# A minibinder against a DUF2911 domain-containing protein

The target, a DUF2911 domain-containing protein from a Chitinophagaceae bacterium: MKKLLLFAAILFFCTDSFAQGGKRKSPHDTLTYANGVITYGRPYKHDRDIFGVLVKYGQVWRVGADEATTISFVKDASFGGQDIPAGTYTLFALVNPEEWTVILNTQLGQWGSFAYEKNKDKDIAHIKVKVQENEDVVEQLTISYDEDEQALIIEWDKVKVTVPLSFQTED

The starting binder, 67 residues in three helices: SVDVEEFKRRVRNSSFPRIDARILQKEIDDARRDSAGWSPEARAAEVERQAVKMMKMILQDIDIADN

Predicted starting complex, target first:
């Protein structure tokens, strides 16, 4: 029997074994900022090599752990210079050593990034941002919104990326 | 080059959701359908390639959370 047929048969039978699902091994946080909400998994570095090893270059990453990161805008946003309607989106990044492409995707409920290619046609934004390198390690993945710079900030290990994110002011 | 028993153990002990296991099966079935008409050897290799690729992506996603 070819390795493939055995592989497919074993995987098929394992779907019932997946029924119990385990617990997350990283915290999963909600960040509330003035114009919305971000949910994401927050893994720790724990002496691991992160970018290029754990998070592979040239691959799409959920910018988190477990369930993919989501970002909500309570009103229409300018995200990396692109107009994005109010709503909730899944956030991914294509990670490279000097540049990330930050992706907004309309398919919610994604775990990890393994199904991203199937949902790639639901991308609504691709924002290229340069990698900034910090002197100090950020031990735990941190996403924040900087009101003064009007930017989304993503940091882990010595990597920092910044995506412009602004909203119309109320009259 | 994925150890199937280790893969099953890792997935069982992770937050990988039950509904997404059905998506994994569907991807394998799609690969089989999309390679219809290929030689038997090429078809088997392509389906195995897609299955291994997805299992590795799932393991990578699990590894990131595994402190």

The site includes the target's N-terminal stretch, an aromatic patch at Trp111 and Phe114, and a region around Arg48, Leu54 and Arg62 that meets the binder's C-terminal end. Every structure and binding outcome here is a prediction, with no experimental measurement behind it. Each variant is built on, and compared with, the incumbent, the best design so far.

## The aromatic patch and the binder's tail

D20V with A65L is flagged for a large predicted affinity loss. Beforehand, binder Asp20 rests on target Phe114, and the backbone of binder Ala65 hydrogen-bonds to target Ser26. The variant cannot be placed reliably on the target, so neither mutation can be singled out.

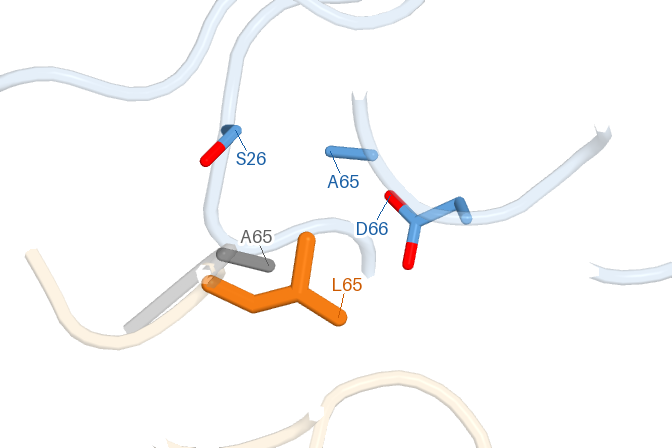
A65L near target Ser26, Ala65 and Asp66, with the old side chain gray, the new one orange and target residues blue. These views use one predicted model apiece and draw its polar contacts as dashes; the text goes by what most predictions agree on, which may be fewer bonds.

Checked in silico, M55L with N67L looks like a downgrade. In the binder's third helix, Leu55 reaches target Leu6, where methionine had no steady partner. Terminal Leu67 trades asparagine's packing on target His46 for a backbone hydrogen bond there and contact with Lys25. Binder Ile64 loses target Trp156, which may outweigh these additions.

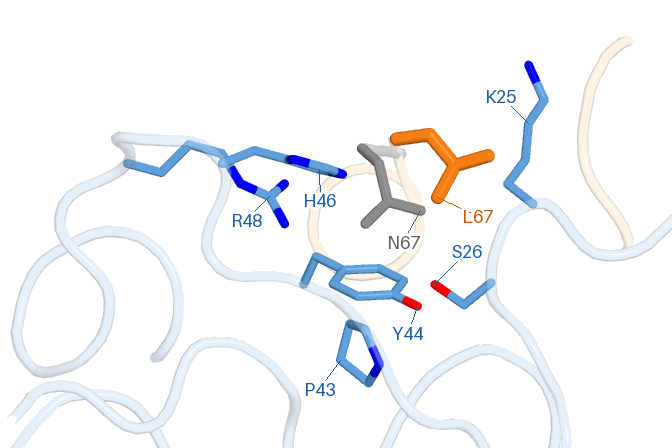
N67L with target Lys25, His46 and nearby residues.

Predicted binding by the D20Y and A44E variant surpasses the incumbent's, and both mutations carry forward. In the second helix, Tyr20 lies against target Trp111 and Phe114, where aspartate met only Phe114. A ring plausibly suits this patch better than a carboxylate. However, Glu44 also gains a contact that alanine lacked, with target Lys3, and binder Ser15 switches to the backbone of target Lys23 and Lys25, so credit cannot be assigned.

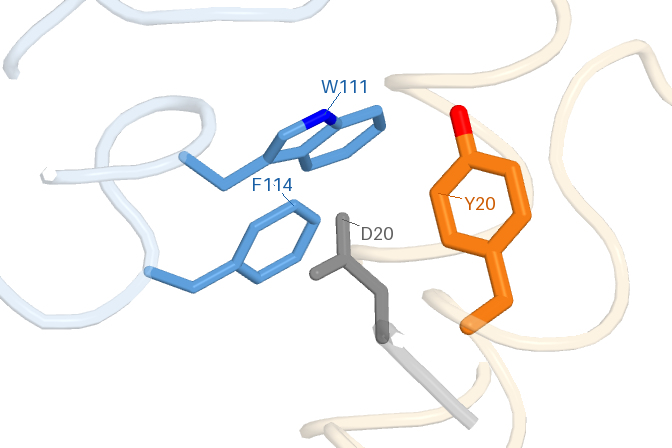
D20Y with target Trp111 and Phe114, the old binder laid onto the new pose.

F16Y with R18K draws a flag for a predicted affinity loss. Binder loop residue 16 stays against target Asp66 and Trp111, but exchanges packing on Arg24 for a hydrogen bond. Binder Lys18 still touches target Phe18 but lacks arginine's hydrogen bond to its backbone. Either change could be responsible.

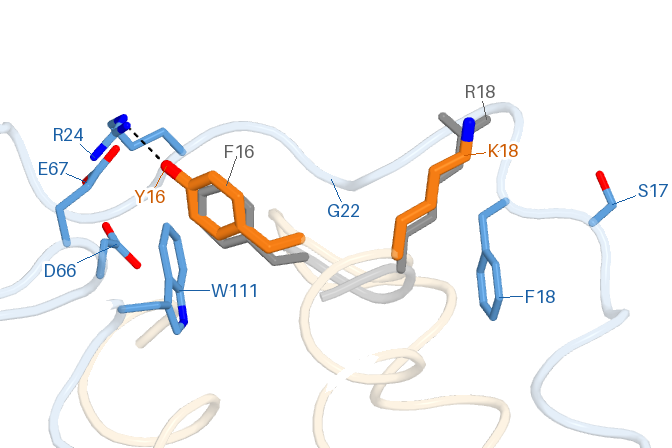
F16Y and R18K with target Phe18, Arg24, Asp66 and Trp111.

## The end of the third helix

Q60Y looks like a downgrade in silico. Binder Gln60 lies against target Lys56 and hydrogen-bonds to Gln59 and the Leu54 backbone, whereas tyrosine only grazes this region. The position seems to need a flexible amide that can reach those polar partners.

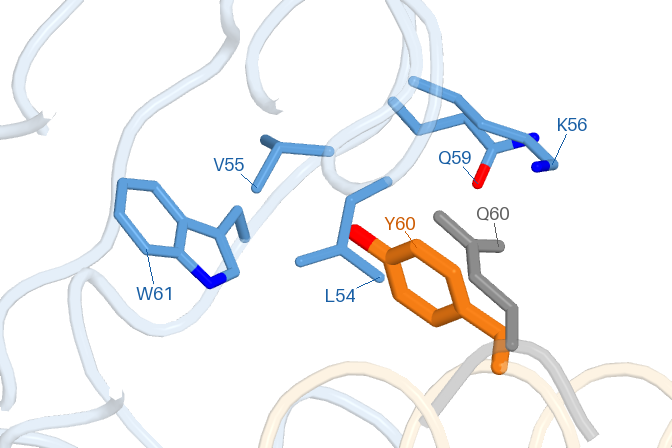
Q60Y with target Leu54, Val55, Lys56, Gln59 and Trp61.

Modelled binding with D63E resembles the incumbent's, and the mutation is not kept. Binder residue 63 retains its backbone hydrogen bond to target Arg48 and adds contact with Leu54. A bond made through the main chain may well be indifferent to a slightly longer side chain.

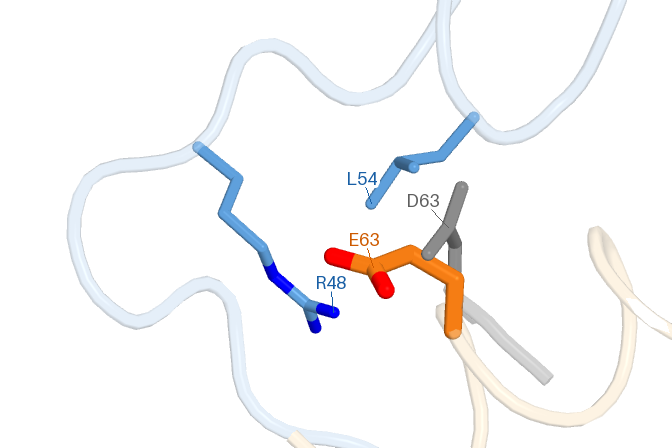
D63E with target Arg48 and Leu54.

## The binder's loop and second helix

I19L is flagged for a predicted drop in affinity. Both side chains rest on target Trp111. Elsewhere, binder Gln60 loses target Lys56, and binder Asp61 gains a hydrogen bond to Trp111 but approaches the like-charged target Asp66. Altered branching may nudge the fit, though the local contacts do not explain the loss.

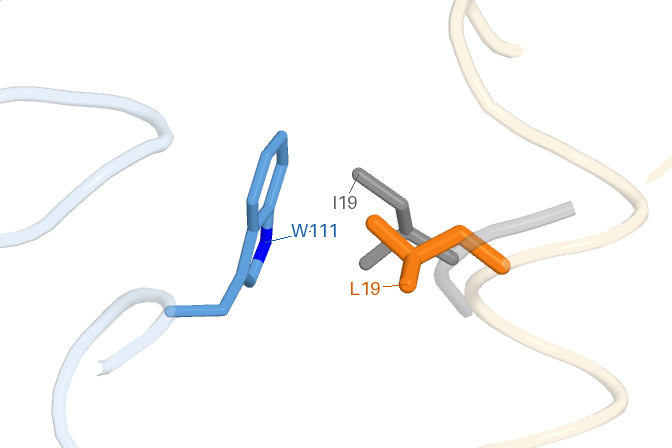
I19L with target Trp111.

Checked computationally, F16W with A21L looks like a wash and is set aside. Binder Trp16 keeps phenylalanine's contacts with target Arg24, Asp66 and Trp111, adding a hydrogen bond to Asp66. Leu21 settles against target Phe13, Cys14 and Phe18, where alanine made only glancing contact. Extra contact brings no net benefit here.

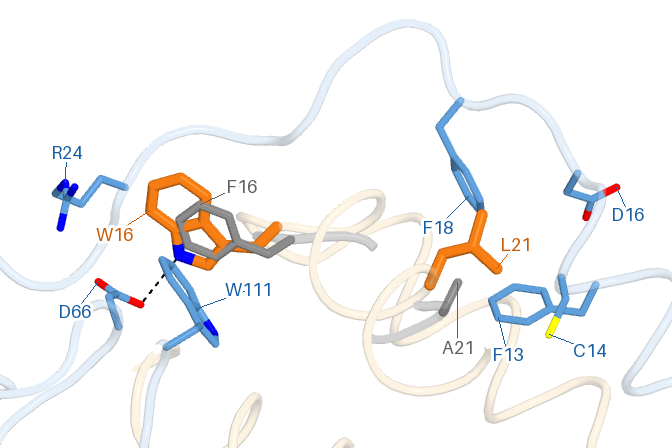
F16W and A21L with target Phe13, Cys14, Phe18, Arg24, Asp66 and Trp111.

Predicted binding by the R18K and D66T variant trails the incumbent's. Binder Lys18 loses arginine's packing and hydrogen bond with target Phe18, while binder Thr66 only brushes target Lys25, which aspartate lay against. Both variants containing R18K fare worse, suggesting that arginine's longer reach matters, although neither isolates it.

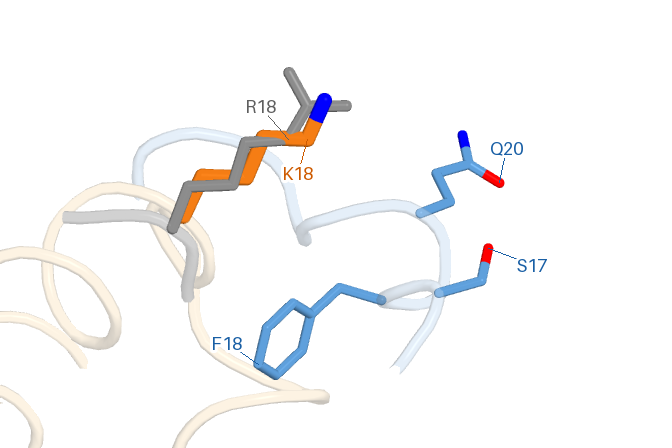
R18K with target Ser17, Phe18 and Gln20.

## Polar contacts of the tail and loop

Q60F with N67Q is flagged for a large predicted affinity loss. The incumbent's Gln60 hydrogen-bonds to target Leu54 and Gln59, and its Asn67 backbone to target His46. The variant yields no trustworthy bound structure. Phenylalanine cannot replace glutamine's hydrogen bonds, which fits the Q60Y result, but N67Q may contribute.

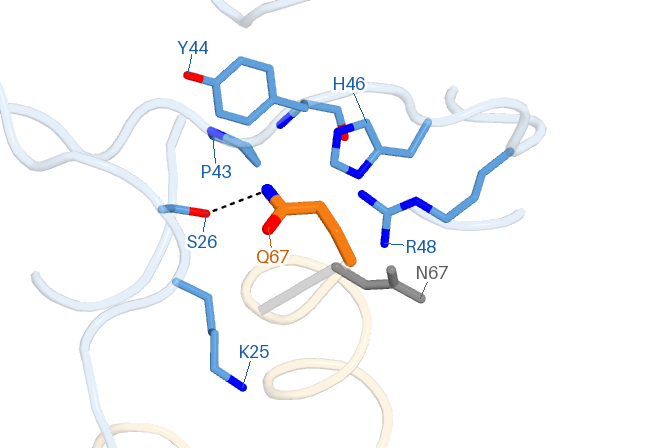
N67Q with target Lys25, His46 and nearby residues.

In silico, S15D with E27D looks like an even trade and is not adopted. Binder Asp15 keeps serine's hydrogen bond to the target Lys25 backbone and loses the one to Lys23, while adding a salt bridge with Lys25 and contact with Arg24. Binder residue 27 has no steady partner either way. Losses elsewhere, including binder Arg18's hydrogen bond, may offset the new charge pair.

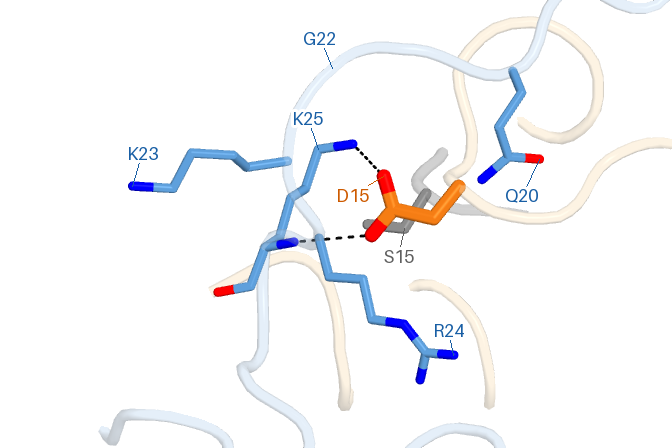
S15D with target Lys23, Arg24 and Lys25.

Computed binding with D61E exceeds the incumbent's, and the mutation carries forward. Both acids, in the binder's third helix, form a salt bridge with target Arg62 and lie against Phe114. The extra methylene may let glutamate serve both more comfortably, but the contacts alone do not account for the gain.

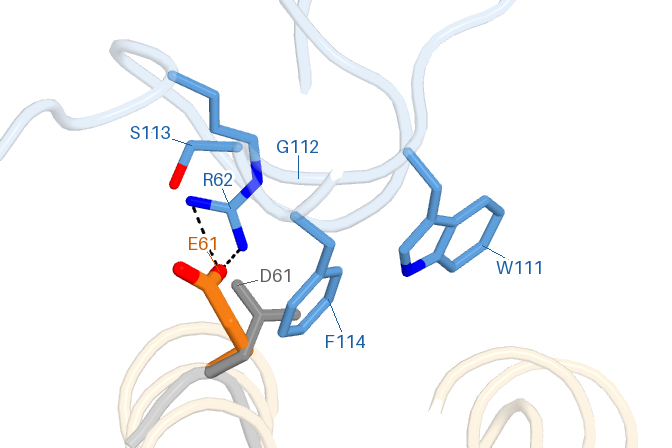
D61E with target Arg62, Phe114 and nearby residues.

## The two ends of the second helix

P17K is flagged as making little predicted difference and is not kept. At the helix's start, binder Pro17 touches target Gly21, whereas lysine reaches Phe18 and Ala19. Binder Arg18 also loses its hydrogen bond to the Phe18 backbone, so the changes may roughly cancel.

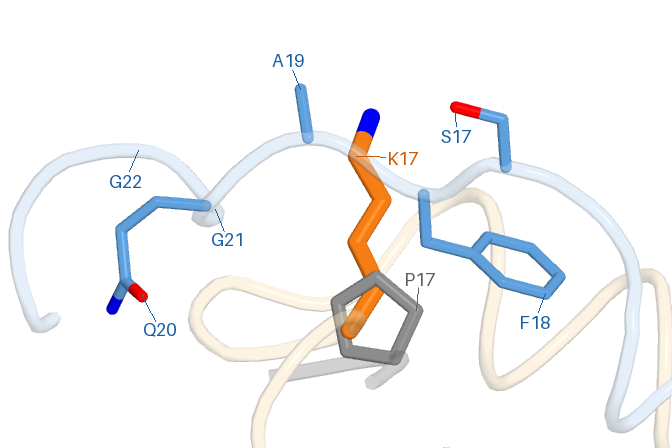
P17K with target Phe18, Ala19 and Gly21.

Checked by computation, K26Q with E27Q looks like a wash, and the incumbent stays. Gln26 removes a positive binder charge near target Lys118, while binder residue 27 only skims that lysine before and after. Neutralizing both may trade a repulsion for an attraction, or both may simply be too peripheral to matter.

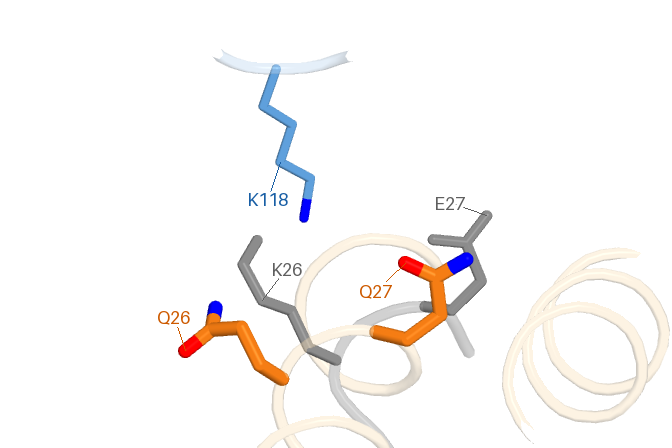
K26Q and E27Q with target Lys118.

## Hydrophobic contacts and the first helix

Predicted binding by the K8Q and M54F variant surpasses the incumbent's, and both mutations carry forward. Binder Gln8 rests on target Phe13, as lysine did, and binder Phe54 takes over methionine's contact with target Phe114. Ring-to-ring packing could help, as could removing a charge beside Phe13. The partners are unchanged and the two effects cannot be separated.

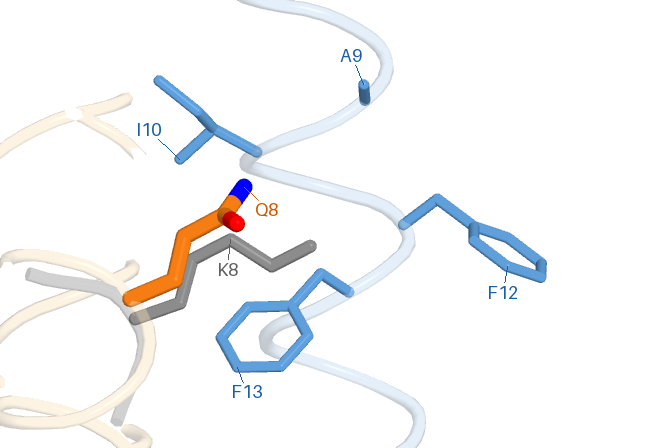
K8Q with target Phe13 and nearby residues.

I64T draws a flag for lower predicted affinity. Binder Thr64 still touches target Pro43 and Leu54, but offers these nonpolar partners less carbon and a hydroxyl, probably a poorer match. Binder Gln60 also loses its hydrogen bond to target Gln59.

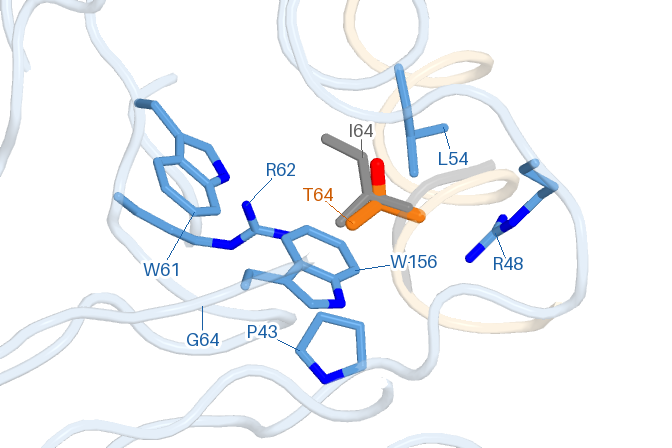
I64T with target Pro43, Leu54 and nearby residues.

In silico, R12Y with S14T looks like a step down. Binder Arg12 has no steady partner, and tyrosine merely grazes target Ala19. Binder residue 14 shifts from brushing target Gly21 and Gly22 to brushing Gln20 and Gly21. Such faint contacts do not explain the loss.

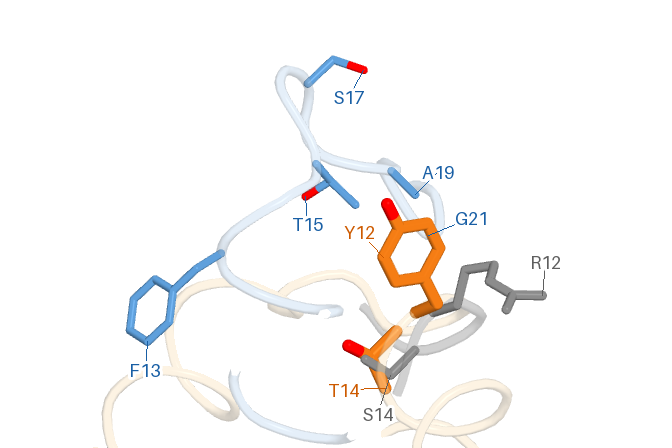
R12Y and S14T with target Ala19, Gly21 and nearby residues.

## What this target wants

The best design carries K8Q, D20Y, A44E, M54F and D61E. It is predicted to bind far better than the start, with a confidently modelled interface.

Its sequence: SVDVEEFQRRVRNSSFPRIYARILQKEIDDARRDSAGWSPEAREAEVERQAVKFMKMILQEIDIADN

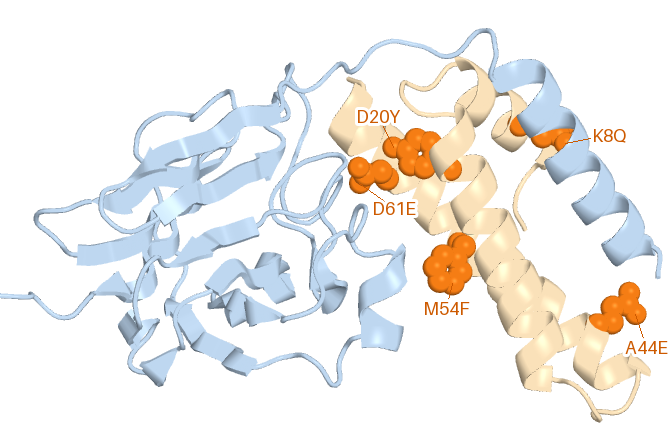
The whole final complex, with the target pale blue, the binder pale orange and side chains that differ from the start as orange spheres.

The predictions favor a hydrophobic, partly aromatic face against the target's aromatic patch. Binder Tyr20, Ile23, Phe54, Met57 and Ile58 surround Phe114, while Phe16, Ile19 and Ile23 cover Trp111. Tyr20 and Phe54 each arrived with a second mutation, so their individual value is inferred.

In the third helix, single mutations give clearer guidance: glutamine at 60 for hydrogen bonds to target Leu54 and Gln59, glutamate at 61 for Arg62, and nonpolar isoleucine at 64 for Pro43 and Leu54. The tail adds backbone hydrogen bonds to target Ser26, His46 and Arg48.

The predictions argue against aromatic rings at binder position 60, threonine at 64 and leucine at 19, and more tentatively against replacing Arg18 or Asn67. The changes tried at 15, 17, 26, 27 and 63 leave predicted binding about level, even where they add contacts.